# Mutating a minibinder against a MerR regulator

The target was a DNA-binding transcriptional MerR regulator from Actinomycetes.

Target sequence: MRIGELARLAQLSPKAIRRYEALGLVAPERHSNGFREYDEHTVRLVREIRSLNRLGIPVEETRPFLDCLATGGEHVDDCPASLAEYQRTIDALTAEIDALTARRDALTDRLREAAHRHSSTRTLPWPTAVSALRPSSGGDGTTRPTERTPHKPTESKESR

Starting binder sequence: SRERVLERWIRNYRRLLRRARRVRAGRWFGSAFQWEDMSEADREEAIDDLEYYEPNLRVLRAKLREARRARRAREAQ

Folding the sequences together gives this model.
């Protein structure tokens, strides 16, 4: 099959196939006119590289998995070098998750602090109810130390 | 080892670029044929090969020069 058909079957671009060849991961046969010809075995290899890359393994690091198949492994991960690459990738992803989690939590805390300040501000002056009383000025001398009761905004959590 | 990886990739890209140039010129495998006699799909593949390998080879050579400079800077410390 030609490079375009291989790319379609593997759900990749022809550029990705060219990269894999240039990295030495796949090798087509060549026609007498020099154009590429790929076989069904190569479809499997390219699909394996794509699958590993989608898990976060850099394409240039997939060689041990292909070597594992070439030395008689049934699966790309039957060999210790394959498992070592899995562990390195898991560790890198775990570190990224931890960093993103910390960032999300920090932003959440800032939002909650700001929301609390806004609620406290709305509580101190109860403009609709307290202002509506009209005796407001006369109330100043009797000043209430209890300046904490705004209505909380009703969450639009409507019945779900 | 980064320098050796880059050197290996550069050799591969050079080989593939030479093949692409021979195909574009109609000289692959010792046969000669005219560019104009190729199908549009075959011409597109040959052009795409040149457009991929040539600039990427240039990028890889720049990366190798950078890696060599970084190694020499470390050795000078």
């Amino acid at each position: 099959m030609r490079i375009g058909e291989l790319a379609r079957l593997a759900q990749l671009s022809p550029k990705a196939i060219r990269r894999y060849e240039a990295l030495g991961l796949v090798a087509p046969e060549r026609h007498s006119n020099g154009f590429r010809e790929y076989d069904e075995h190569t479809v499997r290899l390219v699909r394996e590289i794509r699958s590993l890359n989608r898990l976060g393994i850099p394409v240039e690091e997939t060689r041990p998995f292909l070597d594992c198949l070439a030395t008689g492994g049934e699966h790309v991960d039957d060999c210790p070098a394959s498992l070592a690459e899995y562990q390195r990738t898991i560790d890198a992803l775990t570190a990224e998750i931890d960093a993103l989690t910390a960032r999300r939590d920090a932003l959440t805390d800032r939002l909650r602090e700001a929301a609390h300040r806004h609620s406290s501000t709305r509580t101190l002056p109860w403009p609709t109810a307290v202002s509506a009383l009209r005796p407001s000025s006369g109330g100043d001398g009797t000043t209430r130390p209890t300046e904490r009761t705004p209505h909380k905004p009703t969450e639009s959590k409507e019945s779900r | 080892s980064r320098e050796r990886v880059l050197e290996r990739w550069i050799r591969n890209y050079r080989r593939l670029l030479r093949r692409a140039r021979r195909v574009r010129a109609g000289r692959w495998f010792g046969s000669a044929f005219q560019w104009e006699d190729m199908s549009e799909a075959d011409r597109e593949e040959a052009i795409d090969d040149l457009e991929y390998y040539e600039p990427n080879l240039r990028v890889l050579r720049a990366k190798l020069r950078e890696a060599r400079r970084a190694r020499r800077a470390r050795e000078a410390q």

All the structures and binding outcomes described here were predicted by computer, and none was measured.

## Trial 1: Phenylalanine in place of Trp28 and Asp42

With phenylalanine in place of both Trp28 and Asp42, the binder's predicted affinity decreased relative to the starting design. That design remained the template, the best version so far and the base for the next mutation.

Trp28, in the binder's loop, had hydrogen-bonded to the backbone of target His31 and rested against Asn33 and Gly34. Asp42, on the binder's second helix, had formed a salt bridge with target Arg2 and touched Phe35. Phenylalanine can supply neither polar interaction, which may explain the loss. However, the variant could not be placed reliably on the target, and neither mutation can be blamed individually.

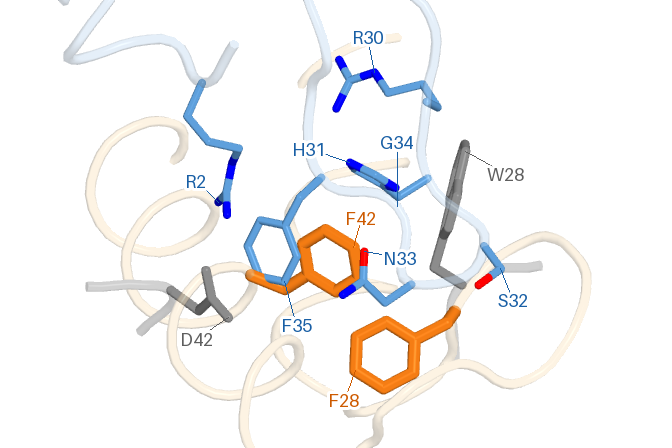
Phenylalanine in place of Trp28 and Asp42, overlaid on the earlier pose near target Arg2 and Arg30 through Phe35, with old side chains gray, new ones orange and target residues blue. Only one of the repeated predictions is pictured each time, with dashes for its possible hydrogen bonds; the text goes by what most predictions agree on, which may be fewer bonds.

## Trial 2: Leucine in place of Tyr53

The computed effect of leucine in place of Tyr53 was negative for binding, and the template was kept. From the second helix, the tyrosine had leaned on target Arg18 and hydrogen-bonded to target Arg36. Leucine is hydrophobic but offers neither a flat ring nor a hydroxyl. Either absence might have mattered, although the modelled complex was too uncertain to show what leucine did.

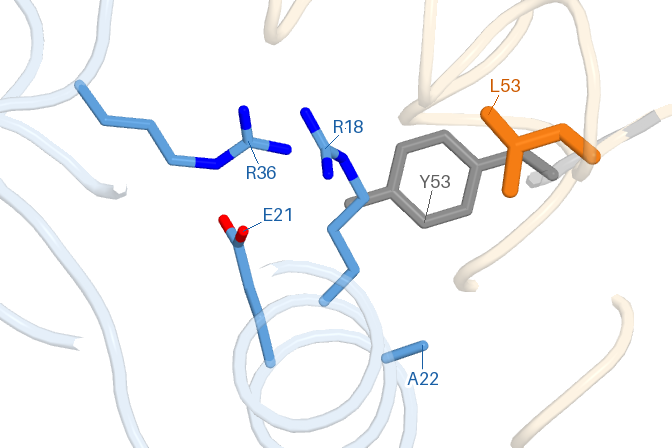
Leucine in place of Tyr53, overlaid on the earlier pose beside target Arg18, Glu21, Ala22 and Arg36.

## Trial 3: Tryptophan in place of Tyr52

With tryptophan in place of Tyr52, predicted affinity moved downward, so the mutation was dropped. This second-helix tyrosine had nestled against Lys15, Arg18 and Arg19 on a target helix. Aromatic rings often suit such long, positively charged side chains, but tryptophan's larger ring system may have fitted poorly. No dependable binding arrangement emerged to confirm that.

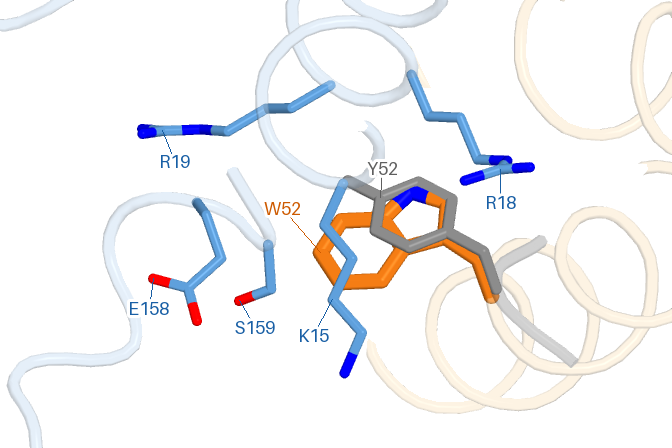
Tryptophan in place of Tyr52, with target residues including Lys15, Arg18 and Arg19.

## Trial 4: Proline in place of Phe33

Proline in place of Phe33 yielded a binder predicted to grip the target far more firmly, and it became the template. Both the old and new loop residues lay against target Asn33, so the contacts did not explain the gain. Proline restricts backbone motion, and one possibility is that it held the loop in a shape suited to binding.

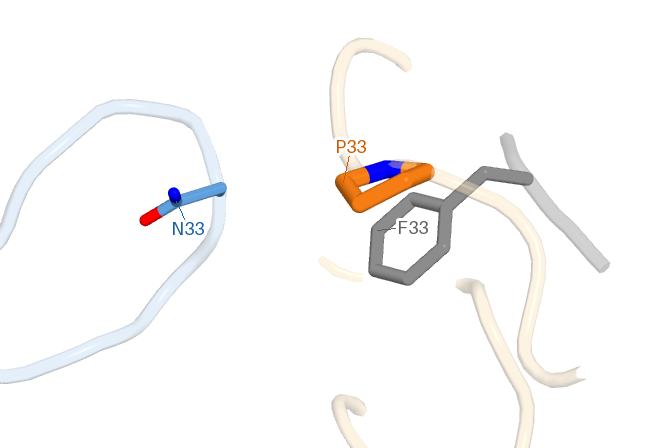
Proline in place of binder Phe33, next to target Asn33.

## Trial 5: Arginine in place of Val5, alanine in place of Trp28

After arginine went in place of Val5 and alanine in place of Trp28, the binder was expected to bind tighter than the template. Both mutations were carried forward.

Val5, on the first helix, had made no consistent contact, whereas the longer, positive arginine formed a salt bridge with target Glu61. In the loop, alanine gave up tryptophan's hydrogen bond to target His31 and its packing along Ser32 to Gly34, only grazing Asn33. Binder Val23 also lost contact with target Gly34. The new salt bridge is a plausible source of the gain, but neither mutation was tried alone.

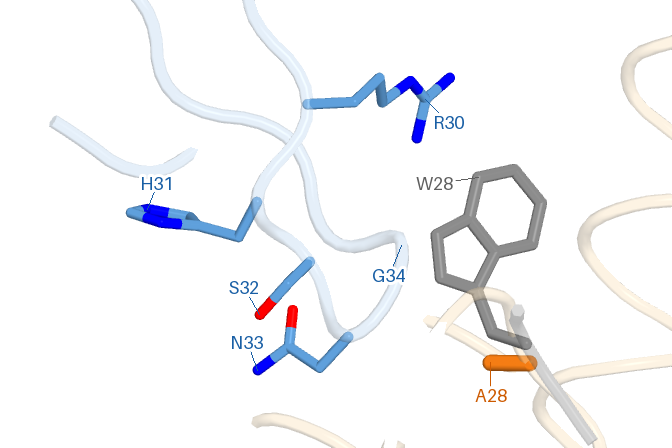
Alanine in place of Trp28, beside the target stretch from Arg30 to Gly34.

## Trial 6: Glutamate in place of Asn12

Once glutamate stood in place of Asn12, the binder was predicted to bind much more loosely, and the template kept its asparagine. Both residues touched target Ala22 from the first helix, but only asparagine hydrogen-bonded to its backbone. An amide can donate a hydrogen bond to a backbone carbonyl while a charged carboxylate cannot, so the missing donor probably mattered.

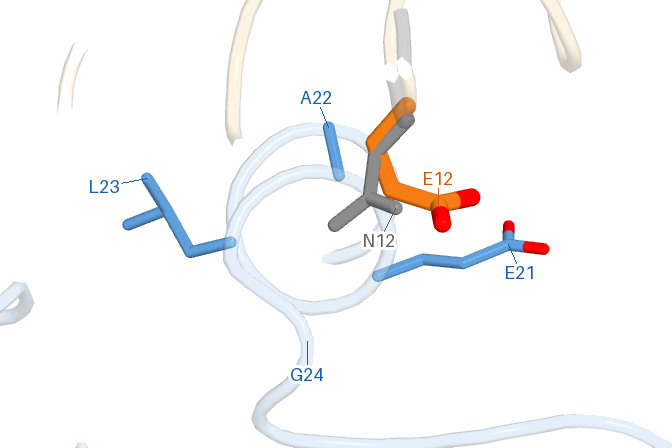
Glutamate in place of Asn12, near target Glu21, Ala22, Leu23 and Gly24.

## Trial 7: Aspartate in place of Tyr52

With aspartate in place of Tyr52, modelled affinity decreased sharply against the template, which stayed unchanged. Aspartate still touched target Lys15 and Arg18 and even added a salt bridge to the latter. It lost tyrosine's contact with target Arg19, however, and binder Glu45 lost a backbone hydrogen bond with target Arg18. A complementary charge was apparently a poor exchange for a broad ring lying across this patch.

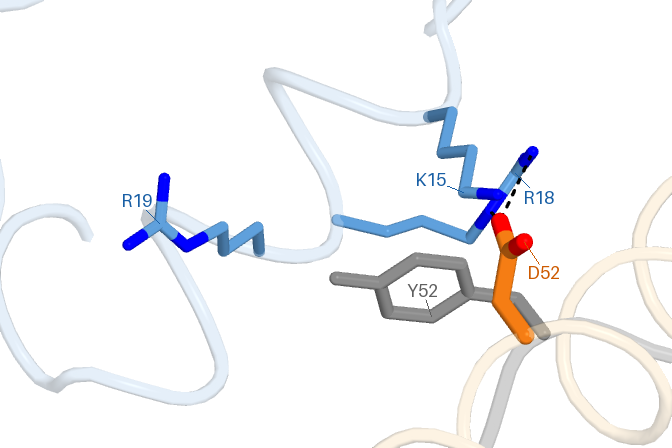
Aspartate in place of Tyr52, facing target Lys15, Arg18 and Arg19.

## Trial 8: Glutamate in place of Val23

Glutamate in place of Val23 was computed to be strongly negative for binding and was not kept. The valine, on the first helix, had sat against the ring of target Phe35, while glutamate merely brushed target Gly34. The likely cost was losing a hydrophobic contact and bringing a charge, which prefers water, toward a nonpolar surface.

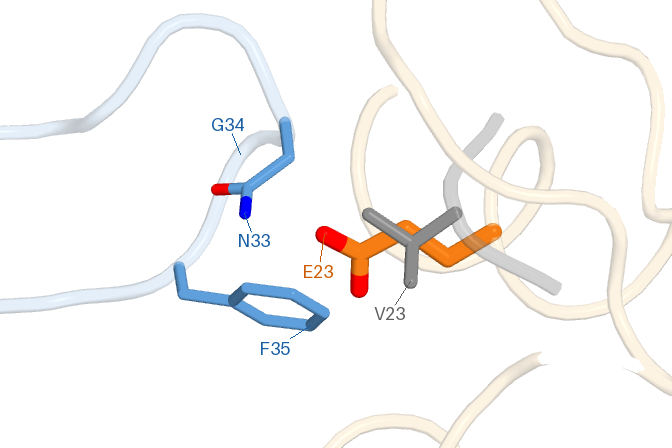
Glutamate in place of Val23, alongside target Asn33, Gly34 and Phe35.

## Trial 9: Asparagine in place of Tyr13

With asparagine in place of Tyr13, predicted affinity moved upward, and this variant became the template. The first-helix tyrosine had pressed against target Ala22, which the smaller asparagine hardly reached. Elsewhere, binder Trp9 gained a hydrogen bond to the backbone of target Leu23, while binder Tyr53 lost its bond to target Arg36. Since asparagine made so little contact itself, removing bulk may have let the helix settle more favorably.

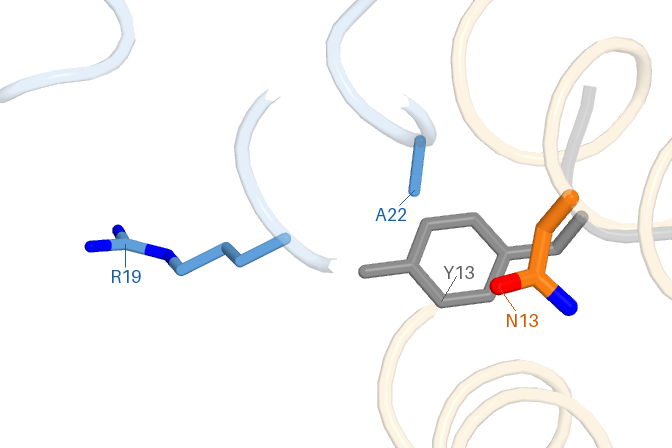
Asparagine in place of Tyr13, with target Arg19 and Ala22.

## Trial 10: Lysine in place of Arg5

Lysine in place of Arg5 gave a binder expected to grip the target about as firmly as the template, so arginine stayed. Both side chains formed a salt bridge from the first helix to target Glu61. A long side chain with a positive tip seemed sufficient here, whatever the shape of that tip.

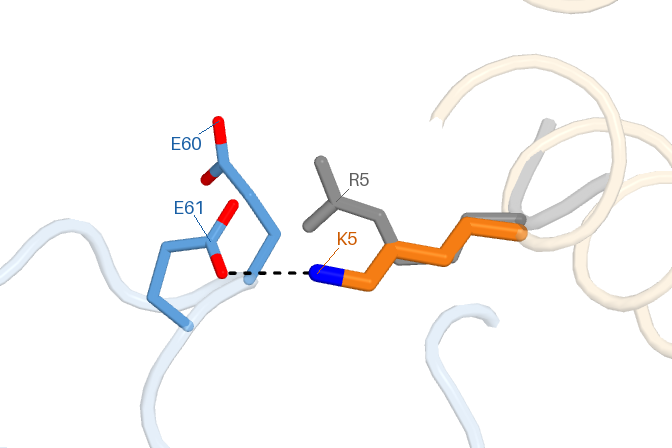
Lysine in place of Arg5, near target Glu60 and Glu61.

## Trial 11: Aspartate in place of Tyr52, with Asn13 present

After aspartate was put in place of Tyr52 on the updated template, the binder was predicted to bind far more loosely, and tyrosine was retained. As in trial 7, aspartate paired with target Arg18 but lost Arg19, and binder Glu45 lost its backbone hydrogen bond. This time, hydrogen bonds appeared from binder Asn12 to the backbone of target Glu21 and from binder Tyr53 to target Arg36. Even these additions seemed unable to make up for the ring.

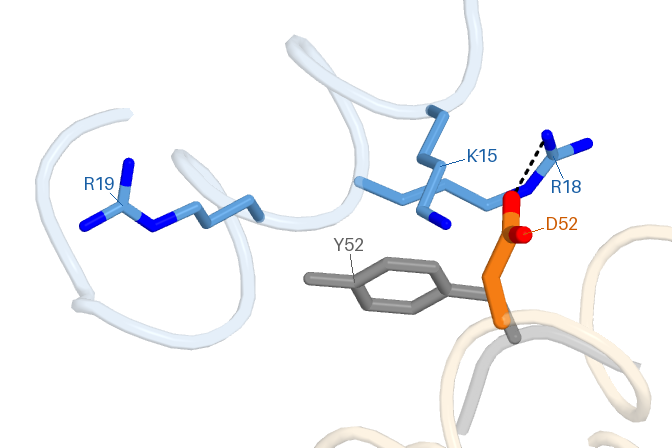
Aspartate in place of Tyr52, shown with target Lys15, Arg18 and Arg19.

## Trial 12: Glutamate in place of Phe29

Once glutamate was in place of Phe29, the modelled binder held the target about as before, and the template did not change. The loop phenylalanine had only skimmed target Ser32, Asn33 and Gly34, and glutamate kept just a faint contact with Ser32. A new hydrogen bond joined the backbones of binder Ser31 and target Ser32 without evident benefit. Such a lightly engaged position probably had little to lose.

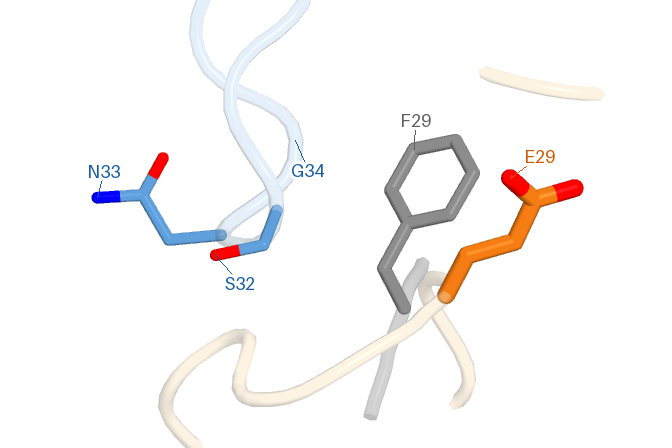
Glutamate in place of Phe29, beside target Ser32, Asn33 and Gly34.

## Trial 13: Tyrosine in place of Glu45

With tyrosine in place of Glu45, computed affinity decreased steeply, and the template was kept. From the second helix, glutamate had formed salt bridges with target Arg2 and Arg36 and touched Ile3. Tyrosine spread over those residues and target Phe35, hydrogen-bonded to Arg36 and preserved the backbone bond with Arg18. But the salt bridges were gone, and binder Arg19 no longer rested on target Arg30. Here, negative charge appeared to matter more than added contact.

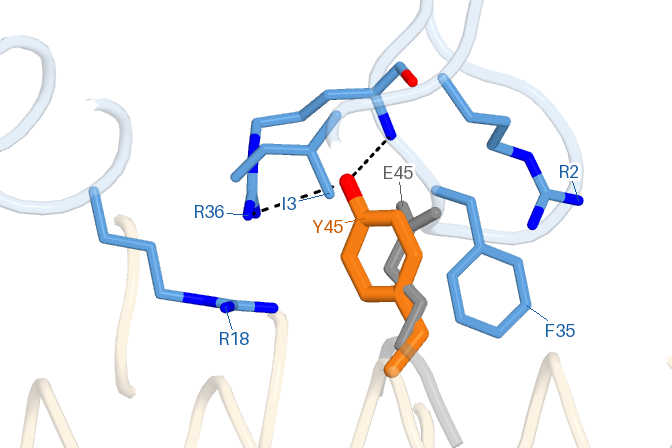
Tyrosine in place of Glu45, among target Arg2, Ile3, Arg18, Phe35 and Arg36.

## Trial 14: Glutamate in place of Asn12 and Arg19

The computed result of glutamate in place of both Asn12 and Arg19 was negative for binding, so neither mutation was kept. Binder Arg19, on the first helix, had sat near the like charge of target Arg30 while hydrogen-bonding to the backbone of target Gly34. Glutamate exchanged that bond for a salt bridge with Arg30.

Meanwhile, binder position 12 again lost its hydrogen bond to target Ala22, as did binder Trp9 to target Leu23. These losses may have outweighed the gains, which also included binder Val23 touching target Phe35 and binder Tyr53 hydrogen-bonding to target Glu21 and Arg36.

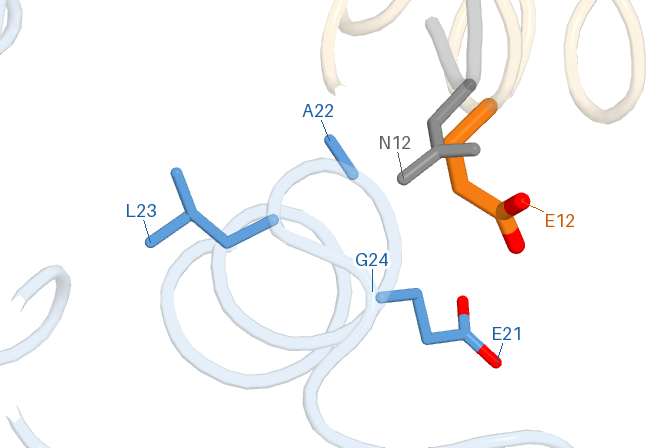
Glutamate in place of Asn12, beside target Glu21 through Gly24.

## Trial 15: Glycine in place of Tyr53

With glycine in place of Tyr53, predicted affinity moved far downward, and the mutation was discarded. The template's tyrosine lay against target Arg18, but the variant's position on the target could not be determined with confidence. Glycine removes the whole side chain and tends to destabilize helices, so both packing and local structure may have suffered. Together with trial 2, this suggested a preference for the tyrosine ring.

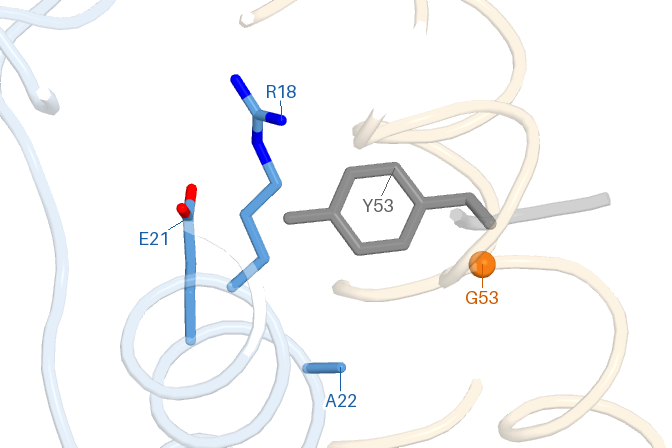
Glycine in place of Tyr53, with target Arg18, Glu21 and Ala22.

## Trial 16: Aspartate in place of Asn12

Aspartate in place of Asn12 produced a binder predicted to grip far less firmly than the template, which was retained. Aspartate made no hydrogen bond to the backbone of target Ala22 and had only glancing contact with Ala22 and Gly24. Because it is nearly the same size as asparagine, glutamate's extra length was unlikely to be the whole problem in trial 6. Both acids replace a neutral donor with a negative charge.

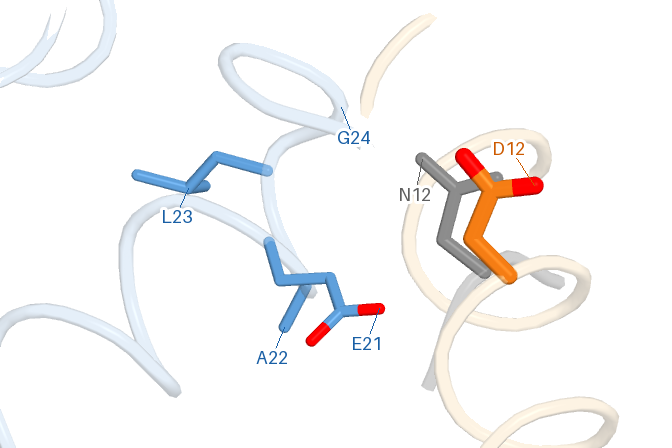
Aspartate in place of Asn12, near target Glu21, Ala22, Leu23 and Gly24.

## Trial 17: Glutamate in place of Arg19

After glutamate alone went in place of Arg19, the binder was expected to bind much as before, leaving the template unchanged. A salt bridge replaced the like-charge pairing with target Arg30, but the hydrogen bond to target Gly34 disappeared, along with the salt bridge between binder Glu45 and target Arg36. These changes may have roughly cancelled. The result also pointed to the Asn12 mutation as the main liability in trial 14.

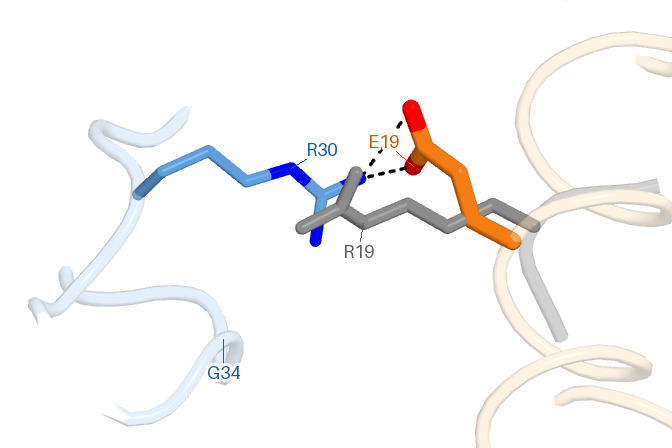
Glutamate in place of binder Arg19, with target Arg30 and Gly34.

## The best design

The variant from trial 9 ranked highest, with far better predicted binding than the starting design. It carried arginine in place of Val5, asparagine in place of Tyr13, alanine in place of Trp28 and proline in place of Phe33.

Final binder sequence: SRERRLERWIRNNRRLLRRARRVRAGRAFGSAPQWEDMSEADREEAIDDLEYYEPNLRVLRAKLREARRARRAREAQ

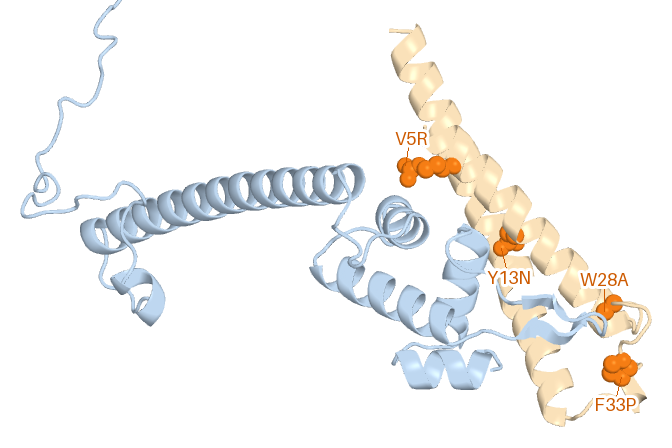
The whole final complex, with the target pale blue, the binder pale orange and side chains that differ from the start as orange spheres.

## What this target wants from a binder

On the binder's second helix, the predictions favored acids and tyrosines, each in its own place. Asp42, Glu45 and Asp49 formed salt bridges across target Arg2, Arg18 and Arg36, although only Glu45 was mutated alone. Binder Tyr52 covered target Lys15, Arg18 and Arg19, and binder Tyr53 also leaned on Arg18.

On the first helix, they favored arginine or lysine at position 5 facing target Glu61, a neutral hydrogen-bond donor at 12, the smaller asparagine over tyrosine at 13, and nonpolar valine over glutamate at 23. Binder Trp9 and Leu16, never varied, supplied packing around target Glu21 to Leu23. In the loop, the preference was for proline at 33, which touched target Phe35 in the final model. Binder positions 19 and 29 tolerated glutamate, and alanine at 28 was acceptable alongside Arg5.

The predictions argued against acids at binder positions 12, 23 and 52, tryptophan at 52, leucine or glycine at 53, and trading the charge at 45 for a ring. An added salt bridge or a broader contact did not ensure better predicted binding when it displaced a side chain already suited to its patch of the target.